# Nanobody side chains at the surface of a bacterial EthD domain

This site on a bacterial EthD domain-containing protein sets aromatic and aliphatic side chains among charged ones, across both helices and strands. A binder has to cover the nonpolar surface while leaving the charged groups either in water or paired with a suitable partner. All complexes described here are computed models, and the binding outcomes are predictions drawn from them, not measurements.

Target sequence: MFKVMSFLTKKDGMDTREFINYYENNHVPLIASIAPVPDGYKRNYIIKDNIQGEVGDYDVITEMTFSNREAYETWVAKMYAPDTGVIEDESRFLDRSKTKPHFIEEYKTDK

Starting nanobody: QVQLVESGGGLVQPGGSLRLSCAASGRDLDYLVSNWVRQPPGKGLEWVSGIIESMLFTTYADSVEGRFTIIRDNDKKMVYLQMTSLKTEDTAVYYCAKGNGVKTPKGLDYEGQGTQVTVSS

Backbone model:
């Protein structure tokens, strides 16, 4: 199992409702149109009502799970092939300069 | 608006190493997709390597995989191609390029003069 978590920031001037709506209803369908959706494809939108949350560094943690690193790399190559429109679409709702990807080694406690 | 200037080429014997540099200038350097392409003598342009920093993704042409490494340094506004185990068939003018191309020279924007790499006994 190969897991990636990307910490993403919404584009300046976009409100949270607009950001979620665009990501879920425009960007996710674009991604799905280019290649099969990863088995674990989750957007974890950060709730900003804590004491320190007036301007957060990140707005969503997007979680992707693949069978292995090779499957991830194949998927990325398809997303960023010429003329897919993915980079252009990301620029419509993300501040791409603040994107922070992390490869994740996951540990969990089963009940 | 991004200007790309290649350097670091030279004459080297087979099995040698070189590190190519690409100096990038402009307002939006920190999120550009970066590529290396080359033109061997008397041949067309071929794609060598690409990096998508936002995805921690690097990729290489089959002919150079395991021998070349693409590196991006955002603080220095530099992209490098570290070449090892050089072969005579690696002789070419090397260009850095921007654009949304992975595994193809089509649609890439390269503005520099390139840097000559010559691998010869």
């Amino acid at each position: 199992m190969f897991k990636v978590m990307s910490f993403l920031t919404k584009k300046d001037g976009m409100d949270t409702r607009e950001f979620i709506n665009y990501y879920e209803n425009n960007h996710v369908p674009l991604i799905a149109s280019i290649a099969p959706v990863p088995d674990g494809y989750k957007r974890n939108y950060i709730i900003k009502d804590n004491i320190q949350g007036e301007v957060g560094d990140y707005d969503v943690i997007t979680e992707m799970t693949f069978s292995n690193r090779e499957a991830y790399e194949t998927w990325v190559a398809k997303m960023y092939a010429p003329d897919t429109g993915v980079i252009e679409d990301e620029s419509r709702f993300l501040d791409r300069s603040k994107t922070k990807p992390h490869f994740i080694e996951e540990y969990k406690t089963d009940k | 608006q991004v200007q790309l200037v290649e350097s670091g080429g030279g004459l080297v014997q087979p099995g040698g190493s070189l590190r190519l540099s690409c100096a990038a200038s402009g307002r939006d350097l920190d999120y550009l997709v970066s590529n290396w392409v080359r033109q061997p003598p008397g041949k067309g342009l071929e794609w060598v390597s690409g990096i998508i920093e936002s995805m921690l993704f690097t990729t290489y042409a089959d002919s150079v995989e395991g021998r070349f490494t693409i590196i991006r340094d955002n603080d220095k506004k530099m992209v490098y191609l570290q070449m090892t185990s050089l072969k005579t068939e690696d002789t070419a003018v090397y260009y850095c390029a921007k654009g949304n191309g992975v595994k193809t020279p089509k649609g890439l924007d390269y503005e520099g003069q390139g840097t000559q790499v010559t691998v010869s006994s």

Numbering is sequential along each chain, not by an antibody scheme. Each round mutates the best design so far, initially the starting nanobody.

## The helical face from target Tyr72 to Tyr80

In round 1, with S54Y+M55F+L56G, the predicted association with the target deteriorates sharply. Beforehand, binder Met55 lies against target Tyr72, Val76 and Tyr80, with a backbone hydrogen bond to Tyr72, while binder Leu56 covers target Pro101 and Phe103. The variant cannot be placed reliably. A rigid ring may fit poorly where methionine bends, and glycine removes the leucine side chain altogether, but these effects are not separated.

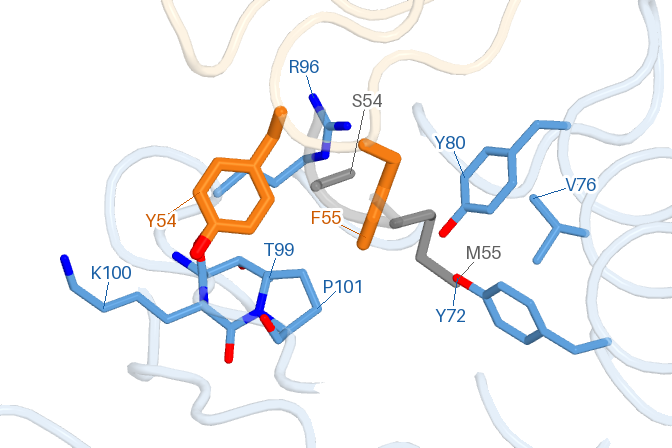
Binder M55F and S54Y near target Tyr72, Val76, Tyr80 and Arg96, with old side chains gray, new ones orange and target residues blue. The close-ups each come from a single predicted structure, whose polar contacts are dashed; the text counts only contacts that most of the models share.

Per the model, F57L+N100V+G101Y in round 2 probably leaves affinity about the same, and it is not kept. Binder Phe57 rests on target Glu73, Val76 and Ala77, whereas leucine meets Tyr72, Glu73 and Val76. Binder position 100 trades target Ile87 for Tyr80, Ala81 and Pro82. The binder's new Tyr101 touches target Ala77 and forms a main-chain hydrogen bond with Tyr80, while binder Tyr31 leaves target Ser97. Gains and losses plausibly cancel.

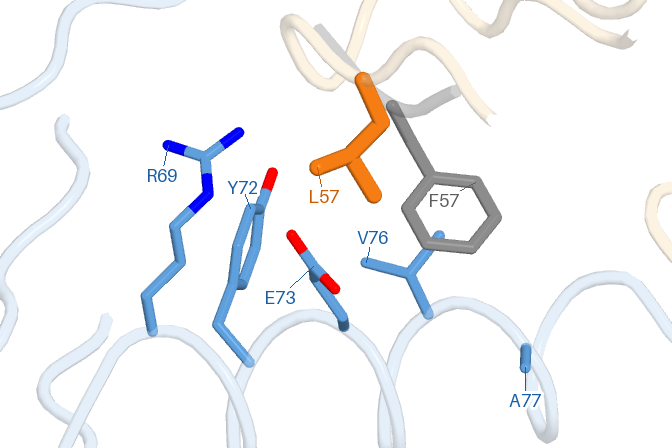
Binder F57L beside target Tyr72, Glu73, Val76 and Ala77.

As far as binding the target goes, F57K+K106Q in round 3 is predicted to be strongly detrimental. No dependable complex emerges. Binder Lys106 only grazes target Pro82, so the loss of binder Phe57 is the likelier cause. Lysine could in principle pair with target Glu73, but it is a poor cover for Val76 and Ala77.

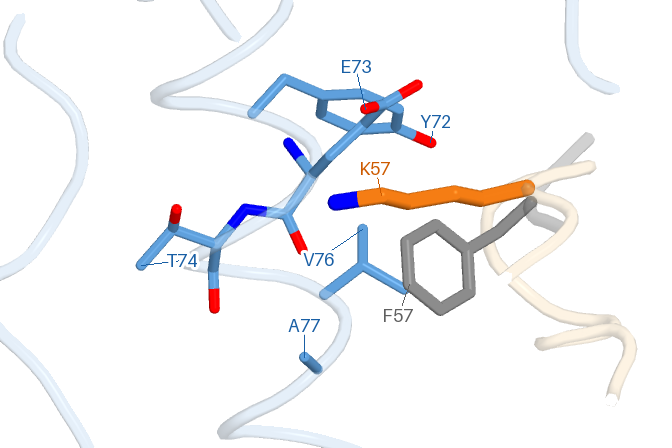
Binder F57K, laid onto the earlier design's pose, near target Glu73, Val76 and Ala77.

With Y31F+F57N in round 4, the modeled association seems to weaken greatly, and the binder's position becomes uncertain. Binder residue 31, previously against target Ser97, loses only a hydroxyl. The larger chemical change is at binder position 57, where a short polar amide replaces the ring that covers the helix.

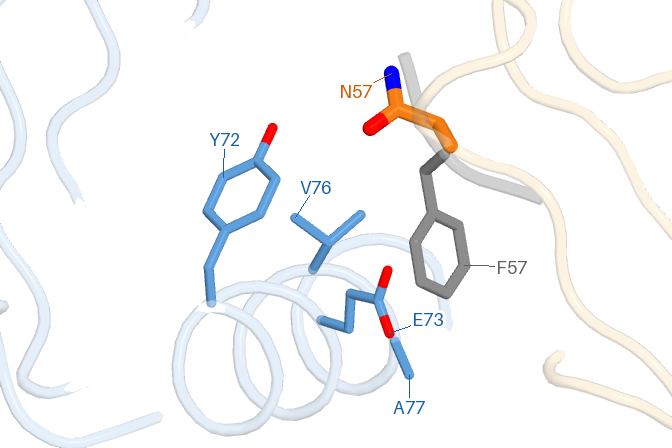
Binder F57N, superimposed on the earlier pose, with target Tyr72, Glu73, Val76 and Ala77.

Round 5 introduces Y31H+S54A+F57T, which the model suggests lowers affinity. The new contacts cannot be assigned. Binder Ser54 originally makes only glancing contact with target Tyr80, Arg96, Thr99 and Pro101. Threonine may be too short to replace binder Phe57 on the helix, although the other mutations could contribute.

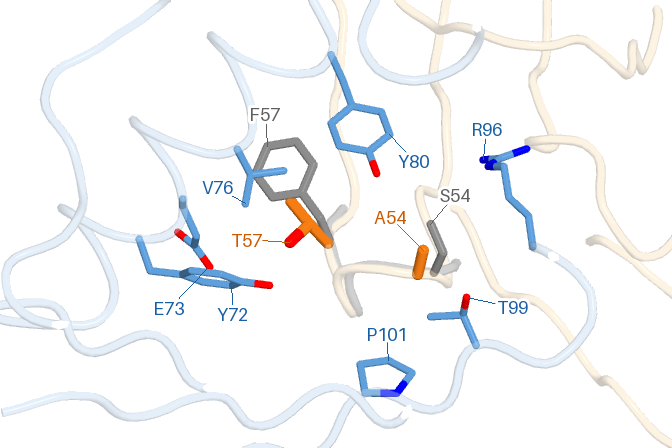
Binder F57T and S54A among target Glu73, Val76, Tyr80 and Thr99.

## The strand at target Pro101 and its neighbors

For target binding, V33W+L56M in round 6 is computed to be highly detrimental. Binder Val33 sits just within reach of target Ile87, and binder Leu56 lies on the strand at target Pro101 and Phe103. The variant has no reliable placement. Tryptophan may be too bulky, or unbranched methionine may match the strand less well than leucine.

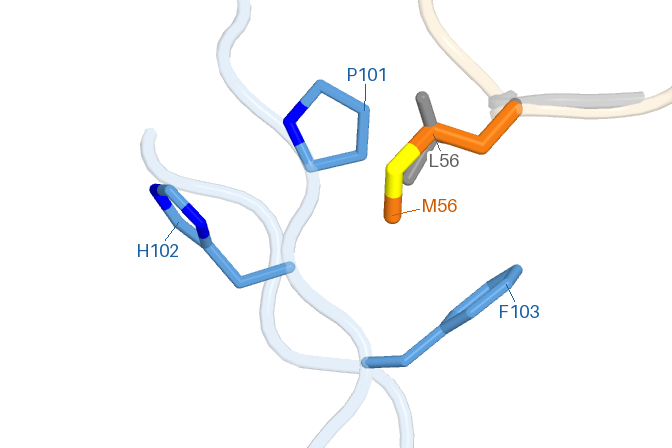
Binder L56M next to target Pro101, His102 and Phe103.

With S54Y+L56Q+K106Y in round 7, the predicted association seems to hold, and the starting design stays in place. Binder Tyr54 reaches target Tyr80, Glu90, Arg96 and Thr99, hydrogen bonding to Glu90. Binder Gln56 preserves the packing on target Pro101 and Phe103 and adds a hydrogen bond to the Pro101 backbone. Binder Tyr106 finds no lasting partner. Elsewhere, binder Leu32 meets target Arg96 and binder Tyr31 releases target Ser97. The tyrosine also tried in round 1 can therefore be accommodated, though the added contacts bring no net gain.

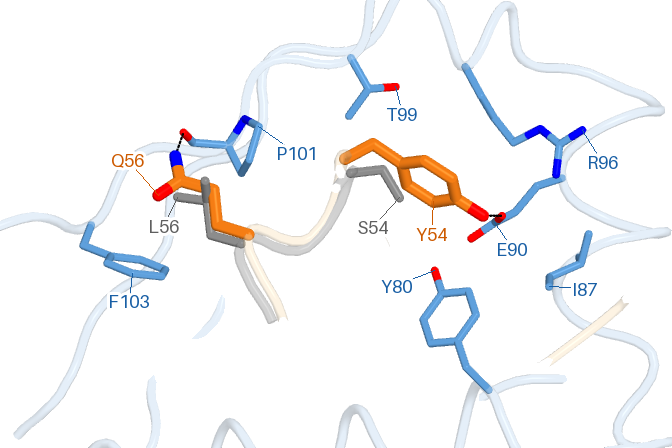
Binder S54Y and L56Q with target Tyr80, Glu90, Arg96, Pro101 and Phe103.

According to the model, I52M+L56M+V102Y in round 8 probably cuts affinity severely. Binder Ile52 originally presses on target Tyr80, and binder Val102 brushes Tyr80 and Pro82. Reshaping both, along with the strand contact of binder Leu56, may spoil the fit, but no trustworthy geometry is available to confirm this.

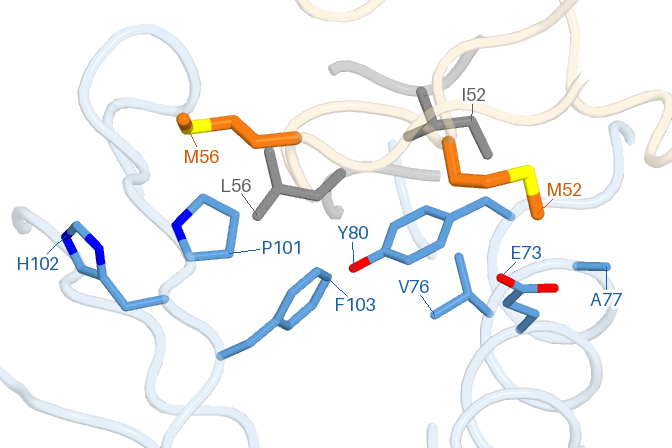
Binder L56M and I52M near target Tyr80, Pro101 and Phe103.

In terms of binding, S54F+M55F+F57Y in round 9 is expected to be very harmful. The contacts that binder Met55 and Phe57 make around target Val76 give way to an unresolved arrangement. Clustered aromatic rings may crowd the loop. M55F also appears in round 1, which casts suspicion on it without isolating it.

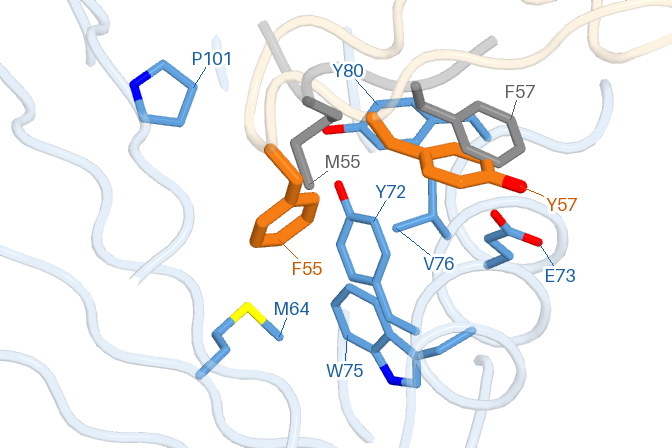
Binder M55F and F57Y beside target Tyr72, Glu73, Val76 and Tyr80.

With Y31F+L56Y+G101R in round 10, the computed association deteriorates markedly, leaving no credible bound structure. Tyrosine may be too large for the place of binder Leu56 on target Pro101 and Phe103. Arginine also adds bulk and charge where binder Gly101 skims target Tyr80 and Pro82.

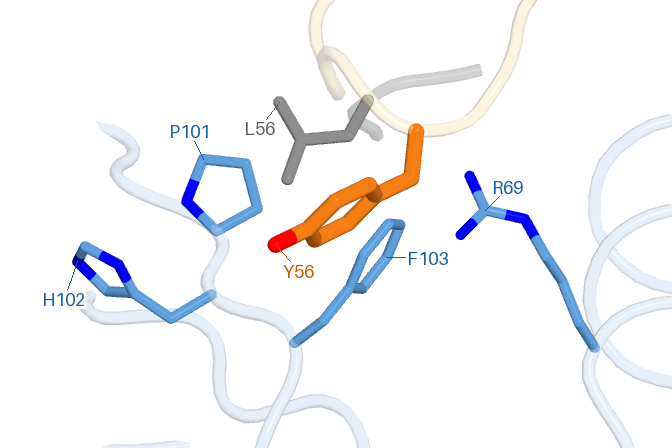
Binder L56Y, laid onto the earlier pose, near target Pro101, His102 and Phe103.

## Target Tyr80, Ile87 and the surrounding surface

The model indicates that V33Y+N100W in round 11 probably lowers affinity. Binder Asn100 lies against target Ile87, which binder Val33 also lightly touches. Large rings at both positions may compete for the same space, although the variant's contacts are undetermined.

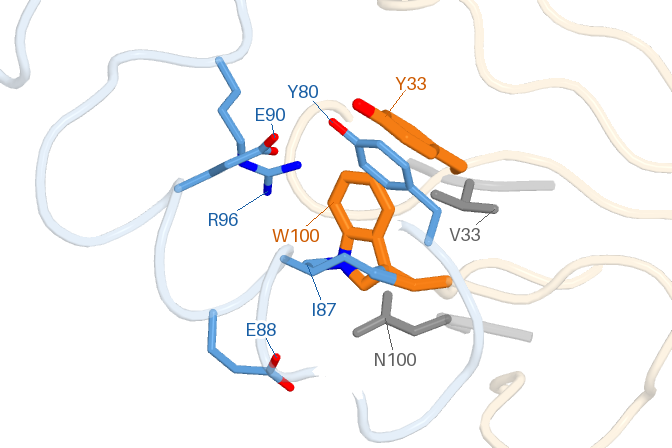
Binder N100W and V33Y around target Tyr80, Ile87 and Glu88.

As far as binding goes, S54N+F57R in round 12 is predicted to be severely detrimental, and no convincing complex forms. Like lysine in round 3, arginine puts a positive charge where binder Phe57 meets target Glu73, Val76 and Ala77. Both rounds suggest that nonpolar coverage matters more here than a possible salt bridge.

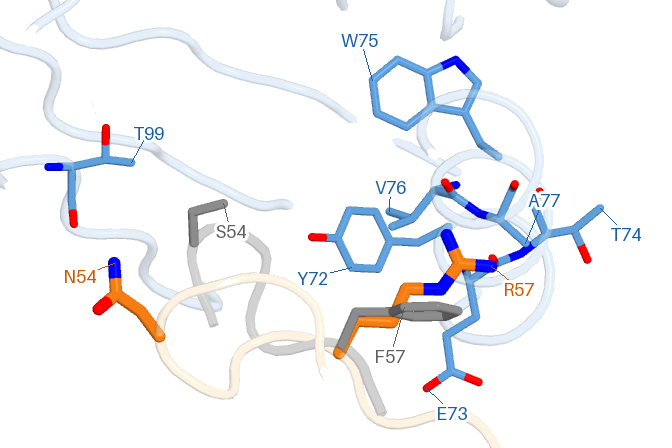
Binder S54N and F57R, overlaid on the earlier pose, with target Glu73, Val76, Ala77 and Thr99.

With S54T+L56D in round 13, the modeled association falls off steeply, and the binding geometry is unclear. Aspartate brings a short, charged side chain to target Pro101 and Phe103, where shedding water would be costly. The longer, neutral glutamine is tolerated in round 7, so charge or reach may matter more than polarity. Threonine at binder position 54 could also contribute.

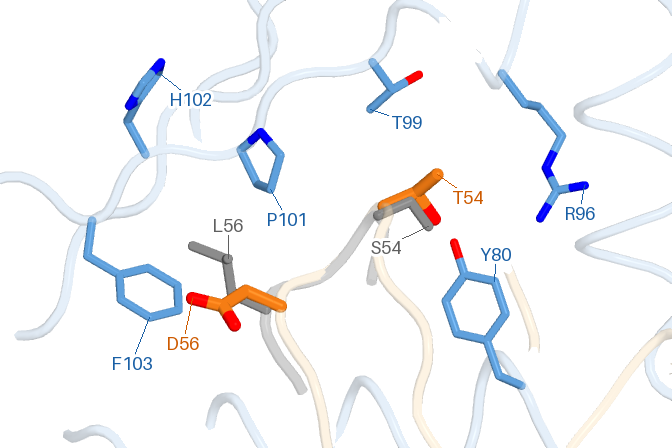
Binder S54T and L56D near target Arg96, Thr99, Pro101 and Phe103.

Per the model, I52R+S54A+N100H in round 14 probably reduces affinity greatly. Arginine replaces binder Ile52, a compact nonpolar partner of target Tyr80, and histidine replaces binder Asn100 against target Ile87. Burying a charge is one plausible penalty, but the variant is too uncertainly placed to show it.

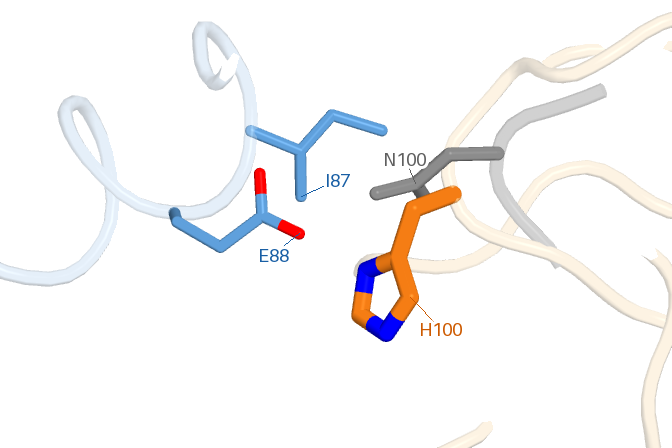
Binder N100H, laid onto the earlier pose, beside target Ile87 and Glu88.

For binding the target, L32Y+V102I in round 15 is predicted to be beneficial, and this variant becomes the best design so far. Where binder Val102 only brushes target Tyr80 and Pro82, Ile102 forms a backbone-to-backbone hydrogen bond with Tyr80. Binder Tyr32 grazes target Arg96, whereas leucine has no steady contact. Binder Asp30 gains a backbone hydrogen bond to target Arg96 and packing on Ser97, and binder Tyr31 moves from target Ser97 to Ser91. The gains lie mostly in the backbone and neighboring residues, suggesting that the pair changes how the loops sit.

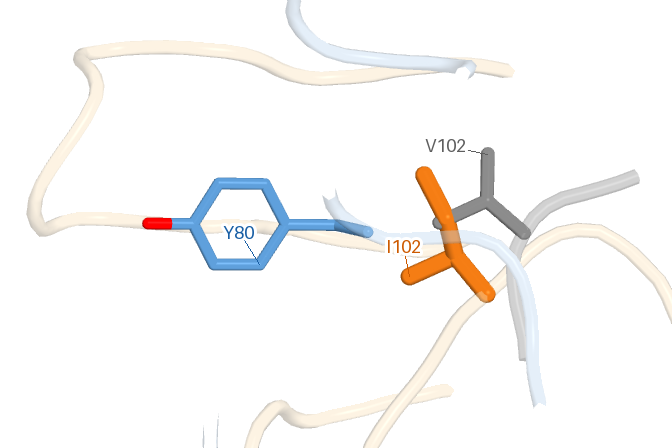
Binder V102I next to target Tyr80.

With E53Y+G99H+G101I added to that design in round 16, the predicted association worsens drastically. Beforehand, binder Glu53 is in marginal contact with target Pro101, binder Gly99 with target Ile87, and binder Gly101 with target Tyr80, Ala81, Pro82 and Ile87. The variant has no well-defined bound position. Replacing both glycines may crowd or stiffen their loop, although round 2 shows that binder position 101 can accept a large residue in another setting.

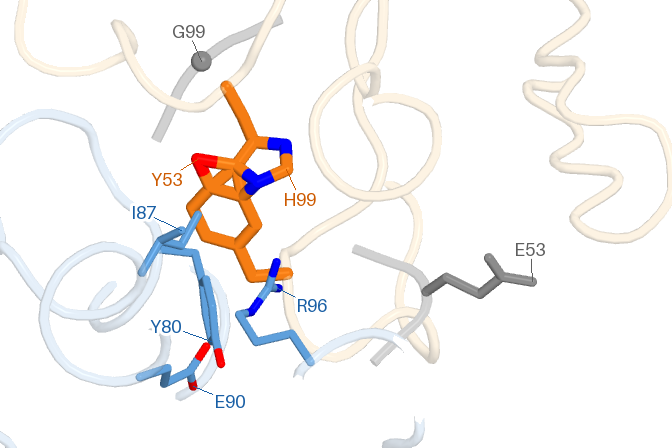
Binder E53Y and G99H, superimposed on the earlier pose, with target Tyr80, Ile87, Glu90 and Arg96.

In the model, V33I+S34I+P105V in round 17 probably boosts affinity, and these mutations are carried forward. Binder Val33, by now resting on target Ile87, becomes an isoleucine that spans Ile87 and Tyr80. Binder Ile102 also settles against target Tyr80, and binder Tyr31 leaves target Ser91 and gains a backbone hydrogen bond to Arg96. The extra methylene at binder position 33 may fill a gap too small for the rings of rounds 6 and 11. Binder positions 34 and 105 have no persistent target contact before or after, but could act indirectly.

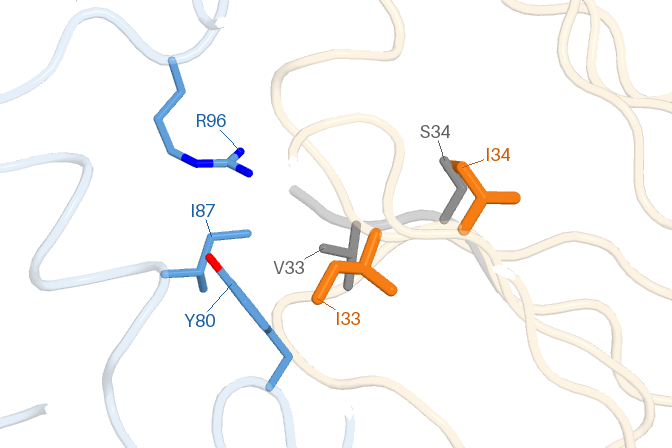
Binder V33I and S34I with target Tyr80, Ile87 and Arg96.

As far as binding goes, Y31D+G101S+I102V in round 18 is computed to be roughly neutral, and it is not adopted. Binder Tyr31 has a backbone hydrogen bond to target Arg96 and lies against Arg96 and Ser97; aspartate exchanges these for a salt bridge with Arg96. Binder Ser101 meets target Pro82 more fully than glycine does. Binder Val102 loses the packing on target Tyr80 but keeps the main-chain hydrogen bond, which therefore does not require isoleucine.

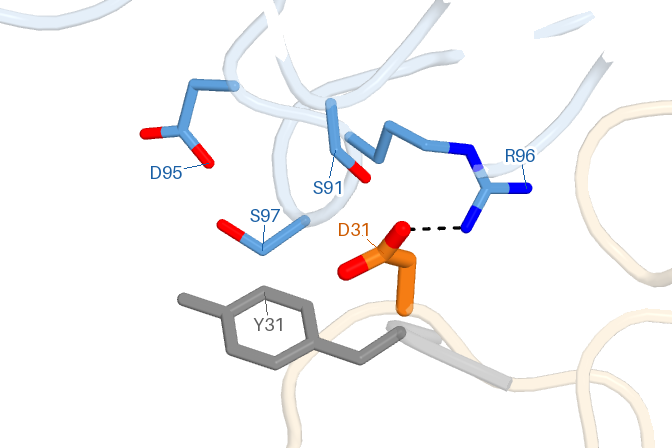
Binder Y31D near target Ser91, Asp95, Arg96 and Ser97.

## The whole interface

The best design overall comes from round 17 and carries L32Y+V33I+S34I+V102I+P105V. It is predicted to bind far better than the starting nanobody, with moderate confidence in the modeled interface.

Final sequence: QVQLVESGGGLVQPGGSLRLSCAASGRDLDYYIINWVRQPPGKGLEWVSGIIESMLFTTYADSVEGRFTIIRDNDKKMVYLQMTSLKTEDTAVYYCAKGNGIKTVKGLDYEGQGTQVTVSS

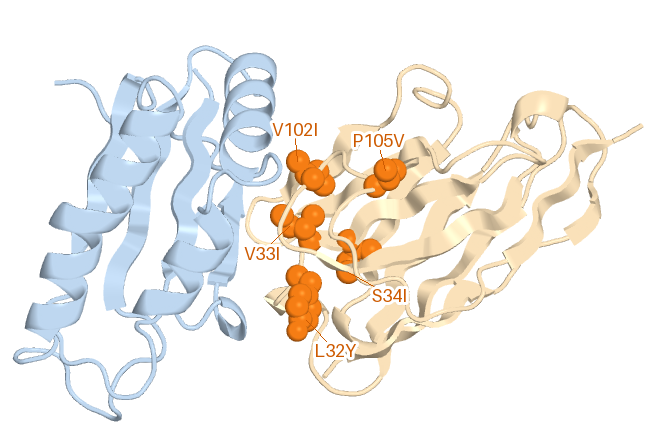
The final complex, with the target pale blue, the binder pale orange and side chains that differ from the start as orange spheres.

The predictions favor a closely fitted nonpolar core around target Tyr80, supplied by binder Ile33, Ile52, Met55 and Ile102. Backbone hydrogen bonds tie binder Met55 to target Tyr72 and binder Ile102 to target Tyr80. Binder position 57 suits phenylalanine, or possibly leucine, against the helix at target Val76. Binder position 56 suits leucine over target Pro101 and Phe103, with glutamine tolerated in one combination.

At the rim, the predictions favor polar partners for the target's charges. Binder Tyr31 and Ser54 hydrogen bond with target Arg96, the former through backbone, and aspartate appears workable at binder position 31. Binder Asn100 lies on target Ile87 and hydrogen bonds to Glu88, while binder Thr104 covers target Pro82.

The modeled results argue against charge at binder positions 52, 56 and 57, small polar residues at 57, and aromatic rings at 33 and 55. Variants with glycine, methionine or tyrosine at 56, or with a ring at 100, also fare poorly. Because every round combines mutations, these preferences remain inferences. On balance, the predictions favor preserving the helix and strand contacts while modestly enlarging the aliphatic side chains at binder positions 33 and 102.